# Designing a minibinder for a SpoU rRNA methylase

The target was a SpoU rRNA methylase family enzyme from Methanococcaceae.

Target sequence: MFIALHNTFSSKQLEEFTKTVFGMGIDSVIFTRATGSAAQNGVPIAQKLAIKLNKNLMFLEDIDDAVEILNPERVILVADRGIASEKIDFKSIGKRDLIIFSGNSSGFSKKELEKGNGMHILENNIGAIGEVAIFLYKMNE

Starting binder sequence: MRKIIKVLMYVIDEDGEIVASEDVLDRFSPDDEDAEEIAVEVARRAPDVEPGDVVAVQILLSDGSKVTVRVKNEDGEFIIESERELN

The two are predicted to dock like this:
Amino acid sequence: MFIALHNTFSSKQLEEFTKTVFGMGIDSVIFTRATGSAAQNGVPIAQKLAIKLNKNLMFLEDIDDAVEILNPERVILVADRGIASEKIDFKSIGKRDLIIFSGNSSGFSKKELEKGNGMHILENNIGAIGEVAIFLYKMNE
Amino acid sequence: MRKIIKVLMYVIDEDGEIVASEDVLDRFSPDDEDAEEIAVEVARRAPDVEPGDVVAVQILLSDGSKVTVRVKNEDGEFIIESERELN
Repeated sequence: MFIALHNTFSSKQLEEFTKTVFGMGIDSVIFTRATGSAAQNGVPIAQKLAIKLNKNLMFLEDIDDAVEILNPERVILVADRGIASEKIDFKSIGKRDLIIFSGNSSGFSKKELEKGNGMHILENNIGAIGEVAIFLYKMNE
Repeated sequence: MRKIIKVLMYVIDEDGEIVASEDVLDRFSPDDEDAEEIAVEVARRAPDVEPGDVVAVQILLSDGSKVTVRVKNEDGEFIIESERELN
């Protein structure tokens, strides 16, 4: 499975997402539309960590680039239940699925939600770091 | 006429892991026109591409469009799986 964070502008969020995904045993992390301090300050920190752990990072302009490059079987956009009424089915997740978390409190745009299947993990938004940690914990159960 | 601005290579294994990435523009003329030919050349020169791996090549053009070619290593033979354009 492919794990991505979309639309982060926070260097700390980019770093912590990388640490969490790598620490949970995933060997690669994808960032789409990382901007501002995330791009300028967060990317070098994440790259240093990836080198230390012999793991991989991918930095792409947008979700469409990830879809074209990875050719995933499904695109799952993790959103709040109010936006995405379908609950994620952890048993259905395959190694060709792309799971995208939102790095912005505004979530995914309507146009972005049309690029895949919106699904929720939790009733409430706890932020991308907590969501990816819970997702990967549930995947390893 | 659209000019090539970037040629980006990604190597993806059968387990869905990204194992390499590189900008390889310096190997190509901005006037090259054949995205499939570029992608196969990139895939053949890529280091450590195991059988079953995919080399995904993204070509950025001067008008902002992108062509993505996926090349699979089928037992040492590099076969184009797909070509897609984003505008």

Every structure here, and every gain, loss or tie in binding, was computed rather than measured.

## The binder's second strand and central sheet

The first trial made the swap V19T, which I'd call a big winner for predicted binding. Binder Val19 had only grazed target Asn56, and threonine, similar in shape but polar, did the same. Elsewhere, binder Gln58 gained a contact with target Ile69, but these small changes hardly explained so large an effect. This variant became the incumbent, the best design so far and the base for further swaps.

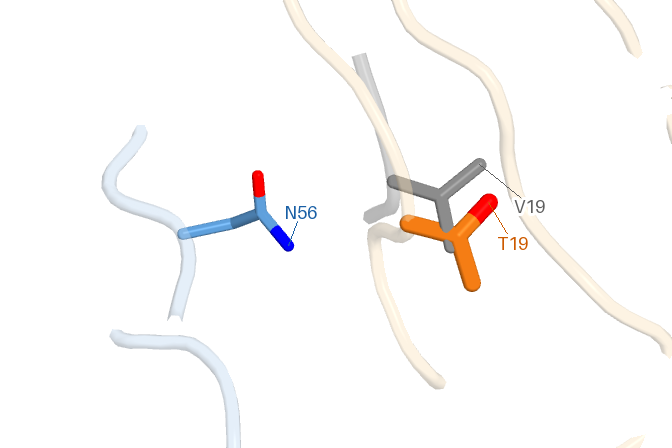
V19T beside target Asn56, with the old side chain in gray, the new one in orange and target residues in blue. Here and below, any dashes link polar atoms that lie close in one sampled model; the text counts only contacts that most of the models share.

Compared with the incumbent, the binder carrying A56G showed essentially no change in predicted affinity. Binder Ala56 had rested against target Ile69, which glycine scarcely reached. Binder Ile18 also lost target Phe2 and Leu70, and binder Gln58 lost target Ile69. The alanine's methyl group was apparently dispensable, but the swap was not kept.

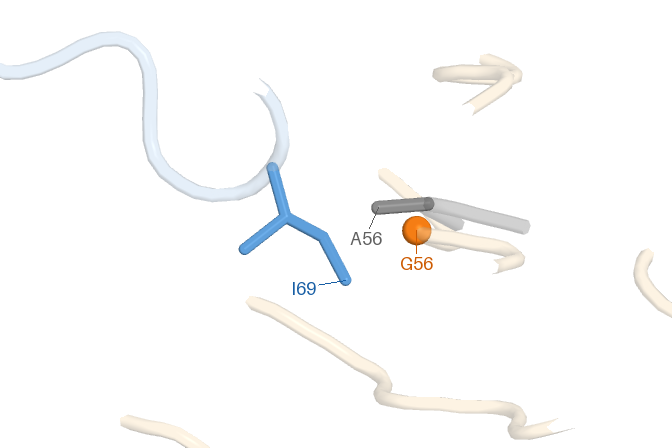
A56G near target Ile69.

With K66V applied, predicted binding was sharply reduced. Binder Lys66 had formed salt bridges with target Glu61 and Asp65, and the variant could not be placed reliably on the target. Valine is short and uncharged, so it probably left this acidic patch without a partner.

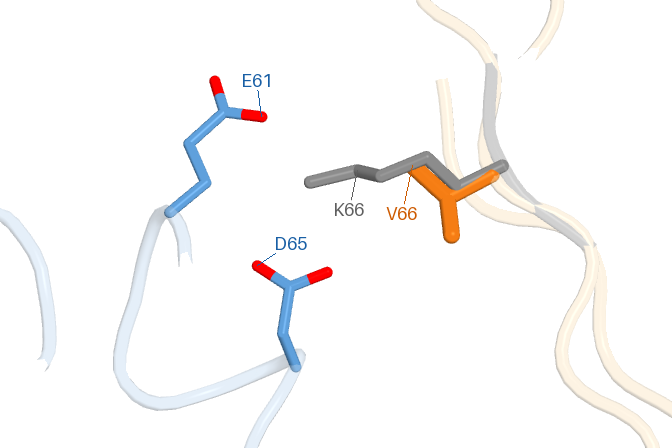
K66V laid onto the earlier design's pose, with target Glu61 and Asp65.

## The binder's hairpin and nearby sheet positions

According to the structural model, D13Y decreased binding. Neither aspartate nor tyrosine at this binder loop position made steady contact with the target. However, binder Ile12 lost its packing against target Ile69 and Leu70, and binder Asp15 lost its salt bridge to target Lys95. Aspartate often stabilizes turns, so it may have held these neighbours in place.

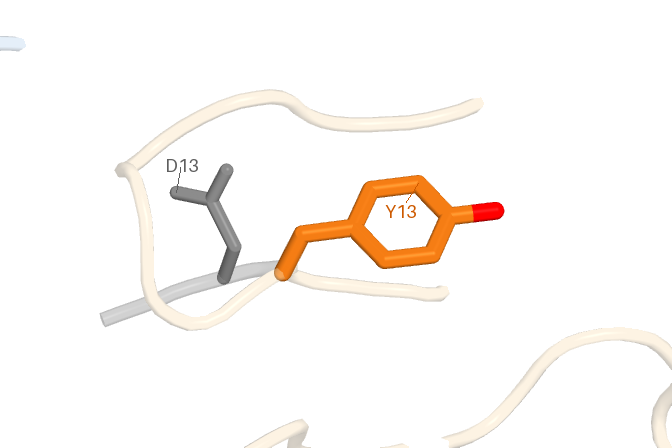
D13Y, with no target residue close enough to be drawn.

With G16K present, the binder's hold was expected to loosen. Binder Gly16 had brushed target Met1, Phe2 and Lys95. Lysine pressed against target Phe2, Lys95 and Arg96, bringing its positive charge close to the arginine's. Meanwhile, binder Glu17 lost a hydrogen bond to target Ser28, and binder Ile18 and Gln58 lost some packing. Charge repulsion may have contributed, as may the loss of glycine's freedom to form a tight turn.

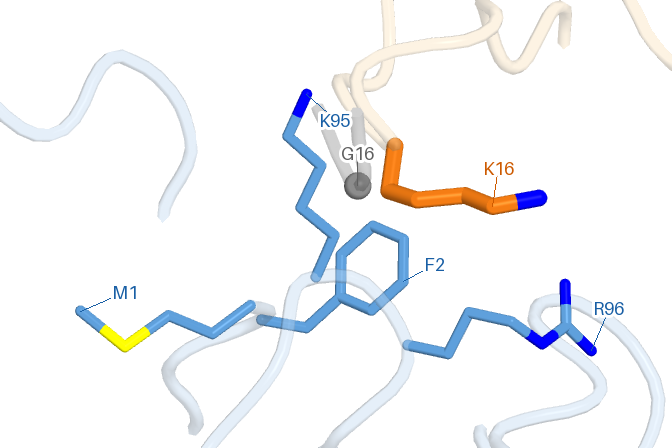
G16K with target Met1, Phe2, Lys95 and Arg96.

With Y10E, T19Q and R70M in place, the binder fell far short of the incumbent in the prediction. No dependable complex emerged. In the incumbent, binder Tyr10 had covered target Met58, Leu60 and Ile69, and binder Thr19 had lain near target Asn56. Binder Arg70 had touched target Asn71 and hydrogen-bonded to the backbone of target Ile69. Glutamate would suit the nonpolar patch poorly, and methionine cannot donate that bond, but no single swap could be blamed.

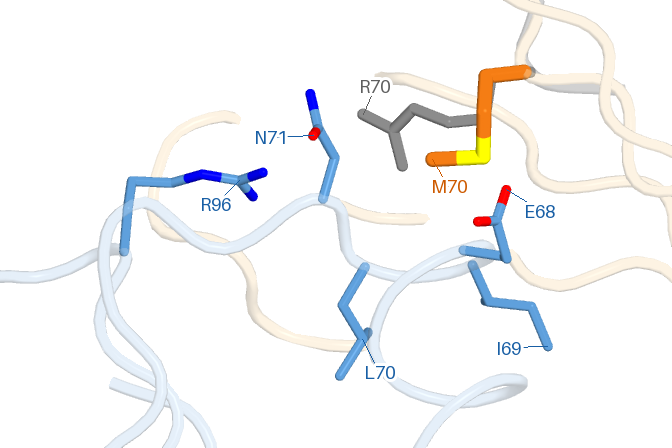
R70M laid onto the earlier design's pose, with target Glu68, Ile69, Leu70, Asn71 and Arg96.

I'd call the combination of I18V, S21T and A39G a winner for predicted binding. Binder Val18 kept isoleucine's backbone hydrogen bonds to target Ser28 and Asn56 and its packing against target Ser28 and Met58, but gave up target Phe2, Ile30 and Leu70. Binder Thr21 skimmed target Asn56 and Leu57 as serine had, and now Met58 too. Binder position 39, in a helix, made no steady contact either way.

Binder Glu17 also gained a hydrogen bond to the backbone of target Asp27. The loop may have settled more closely, though the credit could not be divided among the swaps. All three entered the new incumbent.

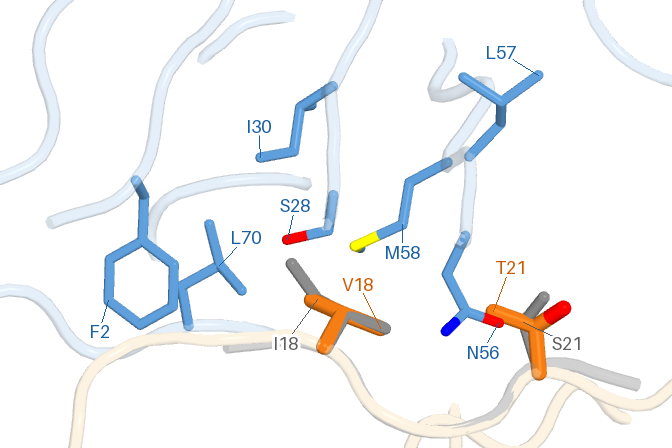
I18V and S21T with target Phe2, Ser28, Ile30, Asn56, Leu57, Met58 and Leu70.

## The target's acidic helix

Relative to the incumbent, the binder carrying A56L and L86N showed a large loss of predicted affinity. Its position on the target became uncertain. Leucine may have crowded the space between binder position 56 and target Ile69. Binder Leu86 had lain along target Asp64, Asp65 and Glu68, a fit that polar asparagine might not reproduce. Either swap, or both, could have been responsible.

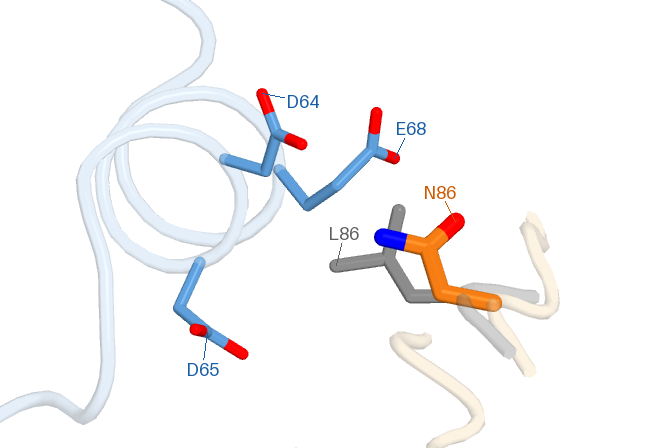
L86N laid onto the earlier design's pose, with target Asp64, Asp65 and Glu68.

With K66E and R84E applied, binding was predicted to be greatly reduced. The model found no trustworthy arrangement of the two proteins. Binder Lys66 had paired with target Glu61 and Asp65, and binder Arg84 had leaned on target Glu68. Reversing both charges would set acids against acids, making repulsion a likely cause.

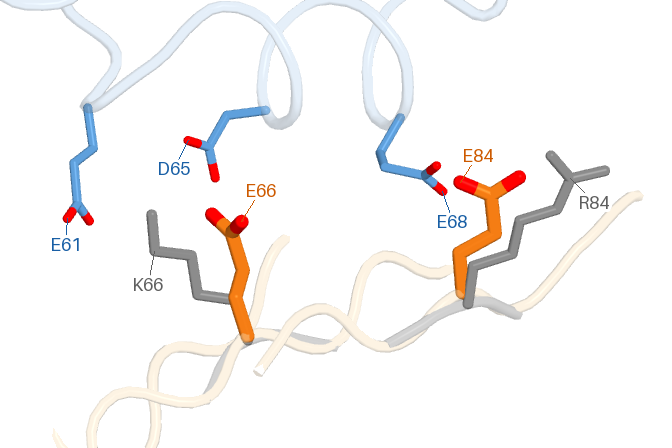
K66E and R84E laid onto the earlier design's pose, with target Glu61, Asp65 and Glu68.

## The hairpin beside target Asp27, Ser28 and Phe2

According to the structural model, E17K decreased binding steeply. Binder Glu17, despite lying near the like charge of target Asp27, had hydrogen-bonded to the backbone of target Asp27 and Ser28 and to the serine's side chain. Lysine replaced these bonds with a salt bridge to target Asp27. Binder Tyr10 picked up target Leu60, but binder Val18 lost its backbone bond to target Ser28. The hydrogen-bond network seemed to be worth more than the favourable charge pair.

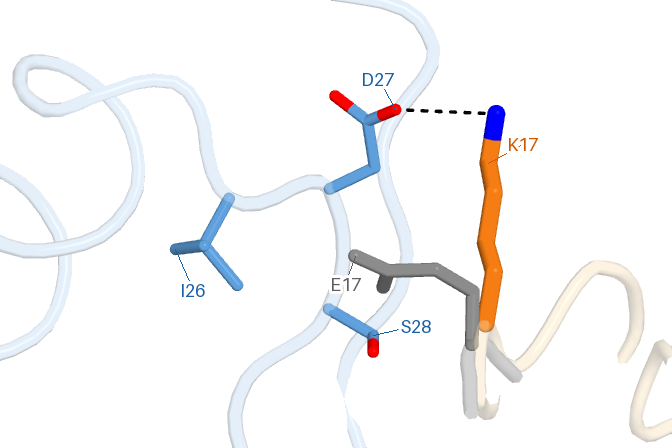
E17K with target Ile26, Asp27 and Ser28.

With E14Y and E17K both present, the binder's hold was expected to loosen greatly. Binder Glu14 had been at the fringe of target Lys95 and Arg96, and tyrosine only grazed the latter. Binder Lys17 this time merely brushed target Phe2. Binder Val18 came away from target Ser28, and binder Thr19 lost a backbone bond to target Asn56. Since E17K had fared badly alone, tyrosine's own effect remained unclear.

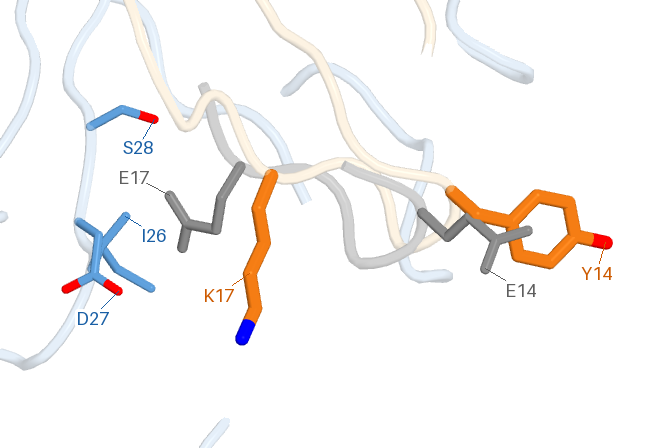
E17K and E14Y, with target Ile26, Asp27 and Ser28.

With E14I, E17L and K66T in place, the binder was predicted to underperform the incumbent by a wide margin. No reliable binding pose was found. Binder Glu14 had offered little contact, but leucine could not supply the side-chain hydrogen bonds of binder Glu17, nor threonine the salt bridges of binder Lys66. Both losses echoed earlier trials, although their shares here were unknown.

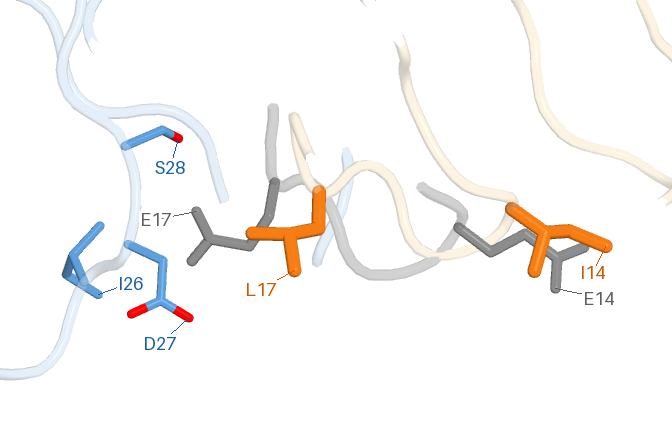
E17L and E14I laid out beside target Ile26, Asp27 and Ser28.

I'd call I12M a heavy loser for predicted binding. Binder Ile12 had nestled against target Phe2, Ile69 and Leu70, and methionine kept only the last two. Although binder Tyr10 gained target Leu60, binder Glu17 lost its bonds to the backbone of target Asp27 and Ser28, and binder Val18 lost its bond to target Ser28. Branched isoleucine may have braced the hairpin in a way that flexible methionine could not.

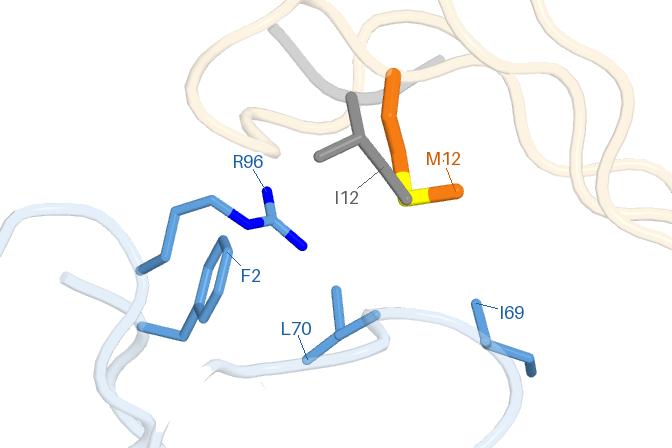
I12M with target Phe2, Ile69, Leu70 and Arg96.

## Around target Asp65, Glu68 and Lys95

Compared with the incumbent, the binder carrying Q58A, R84L and L86I showed a severe drop in predicted affinity. Binder Gln58 had hydrogen-bonded to target Asp65 and touched target Ile69, whereas alanine lost the bond and hardly reached the isoleucine. Binder Leu84 still met target Glu68, as did binder Ile86, but the latter gave up target Asp64 and Asp65. Binder Lys66 also stopped packing against target Asp65, so the combined damage appeared to centre on that aspartate.

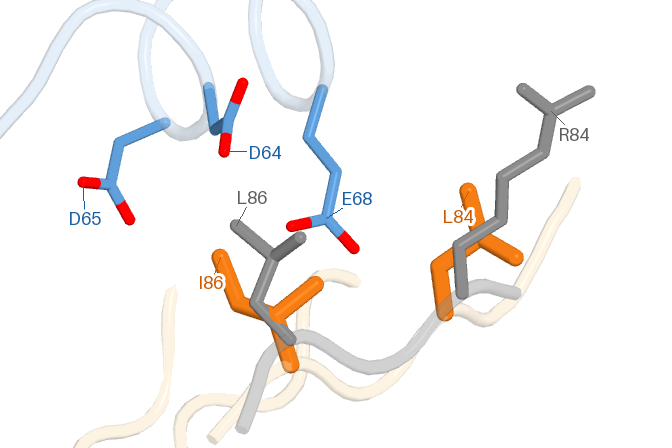
L86I and R84L with target Asp64, Asp65 and Glu68.

With D15E applied, predicted binding was roughly maintained. Both acids at binder position 15 formed a salt bridge with target Lys95, suggesting that this flexible partner could accommodate the extra length. The incumbent kept its aspartate.

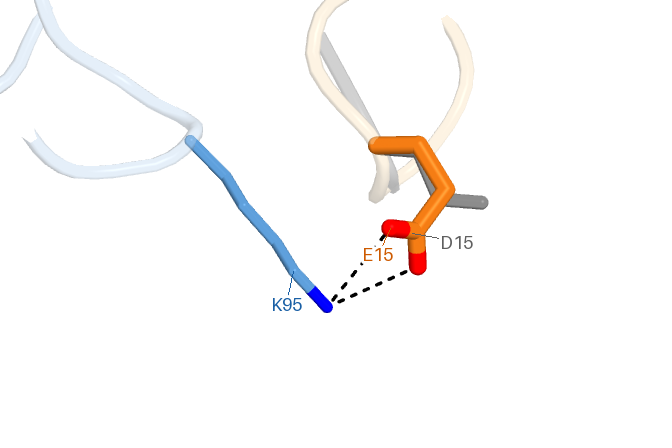
D15E with target Lys95.

According to the structural model, Q58V decreased binding markedly. Valine preserved binder Gln58's contact with target Ile69 but could not hydrogen-bond to target Asp65. Binder Ala56 also lost target Ile69, and binder Lys66 lost its packing against target Asp65. This lone swap suggested that the position needed glutamine's reach and polar tip, in keeping with the earlier alanine variant.

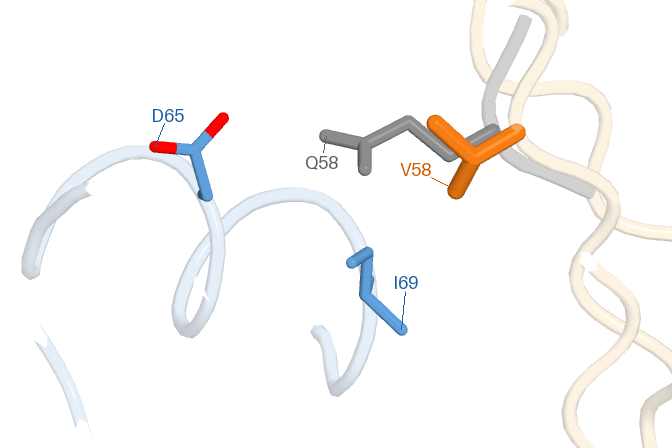
Q58V with target Asp65 and Ile69.

With G16M, A56M and R70L present, the binder's hold was expected to become much weaker. The variant could not be docked with confidence. The methionines added bulk at binder Gly16, near target Phe2, and at binder Ala56, against target Ile69. Leucine could not replace the bond from binder Arg70 to the backbone of target Ile69. Each was a plausible cost, but the trial did not separate them.

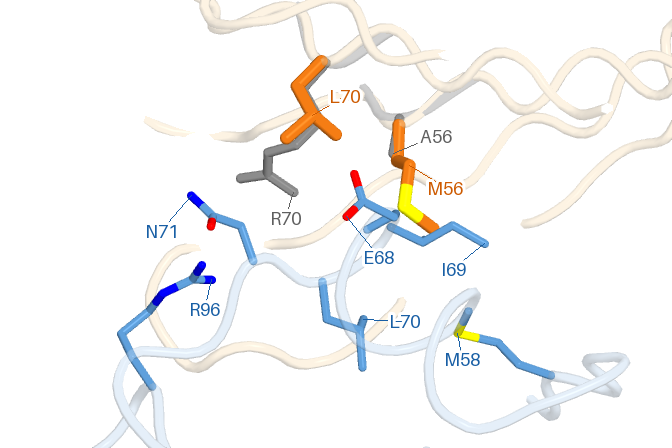
R70L and A56M laid onto the earlier design's pose, with target Met58, Glu68, Ile69, Leu70, Asn71 and Arg96.

With L8M and R84S in place, the binder outperformed the incumbent in the prediction. Binder position 8 made no steady target contact as either residue. Binder Arg84 had simply rested against target Glu68, whereas serine formed a hydrogen bond to it. That bond may have helped, although an indirect effect of methionine could not be excluded. Both swaps were kept.

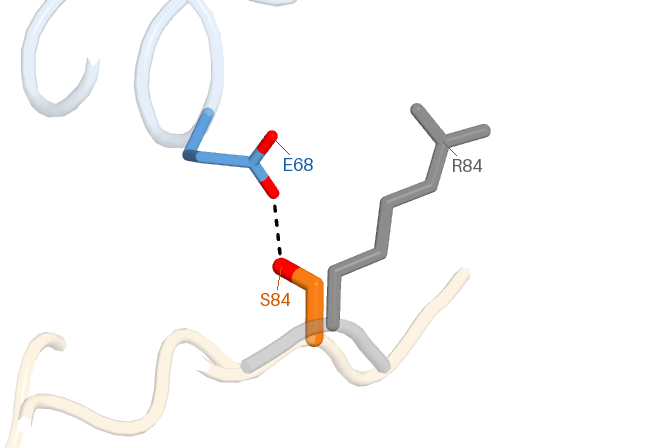
R84S with target Glu68.

## The complex and what the target wants

That variant was the best overall, with a confidently modelled interface and far better predicted binding than the start. It carried L8M, I18V, V19T, S21T, A39G and R84S.

Final binder sequence: MRKIIKVMMYVIDEDGEVTATEDVLDRFSPDDEDAEEIGVEVARRAPDVEPGDVVAVQILLSDGSKVTVRVKNEDGEFIIESESELN

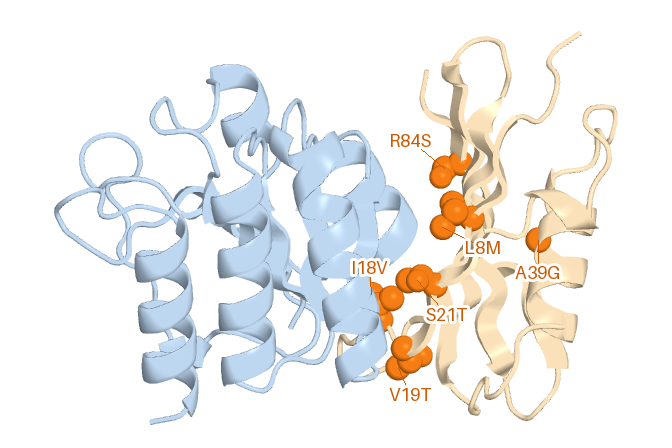
The whole final complex, with the target in pale blue, the binder in pale orange and the side chains that differ from the start as orange spheres.

The predictions favored nonpolar cover for target Phe2, Met58, Ile69 and Leu70, supplied by binder Tyr10, Ile12 and Val18 alongside a small residue at binder position 56. At the target's acidic face, they favored a positive Lys66 and a hydrogen-bonding Gln58 on the binder. Binder Ser84, Leu86 and Arg70 completed the contacts along the helix, though none was tested alone.

In the binder's hairpin, they favored Glu17 as a hydrogen-bond acceptor for target Asp27 and Ser28, threonine at position 19 beside target Asn56, and either acid at position 15 facing target Lys95. They argued against replacing binder Asp13 or Gly16 with bulkier residues, putting methionine at binder position 12, turning acids toward the acidic helix, or trading the hydrogen bonds of binder Glu17 for a salt bridge.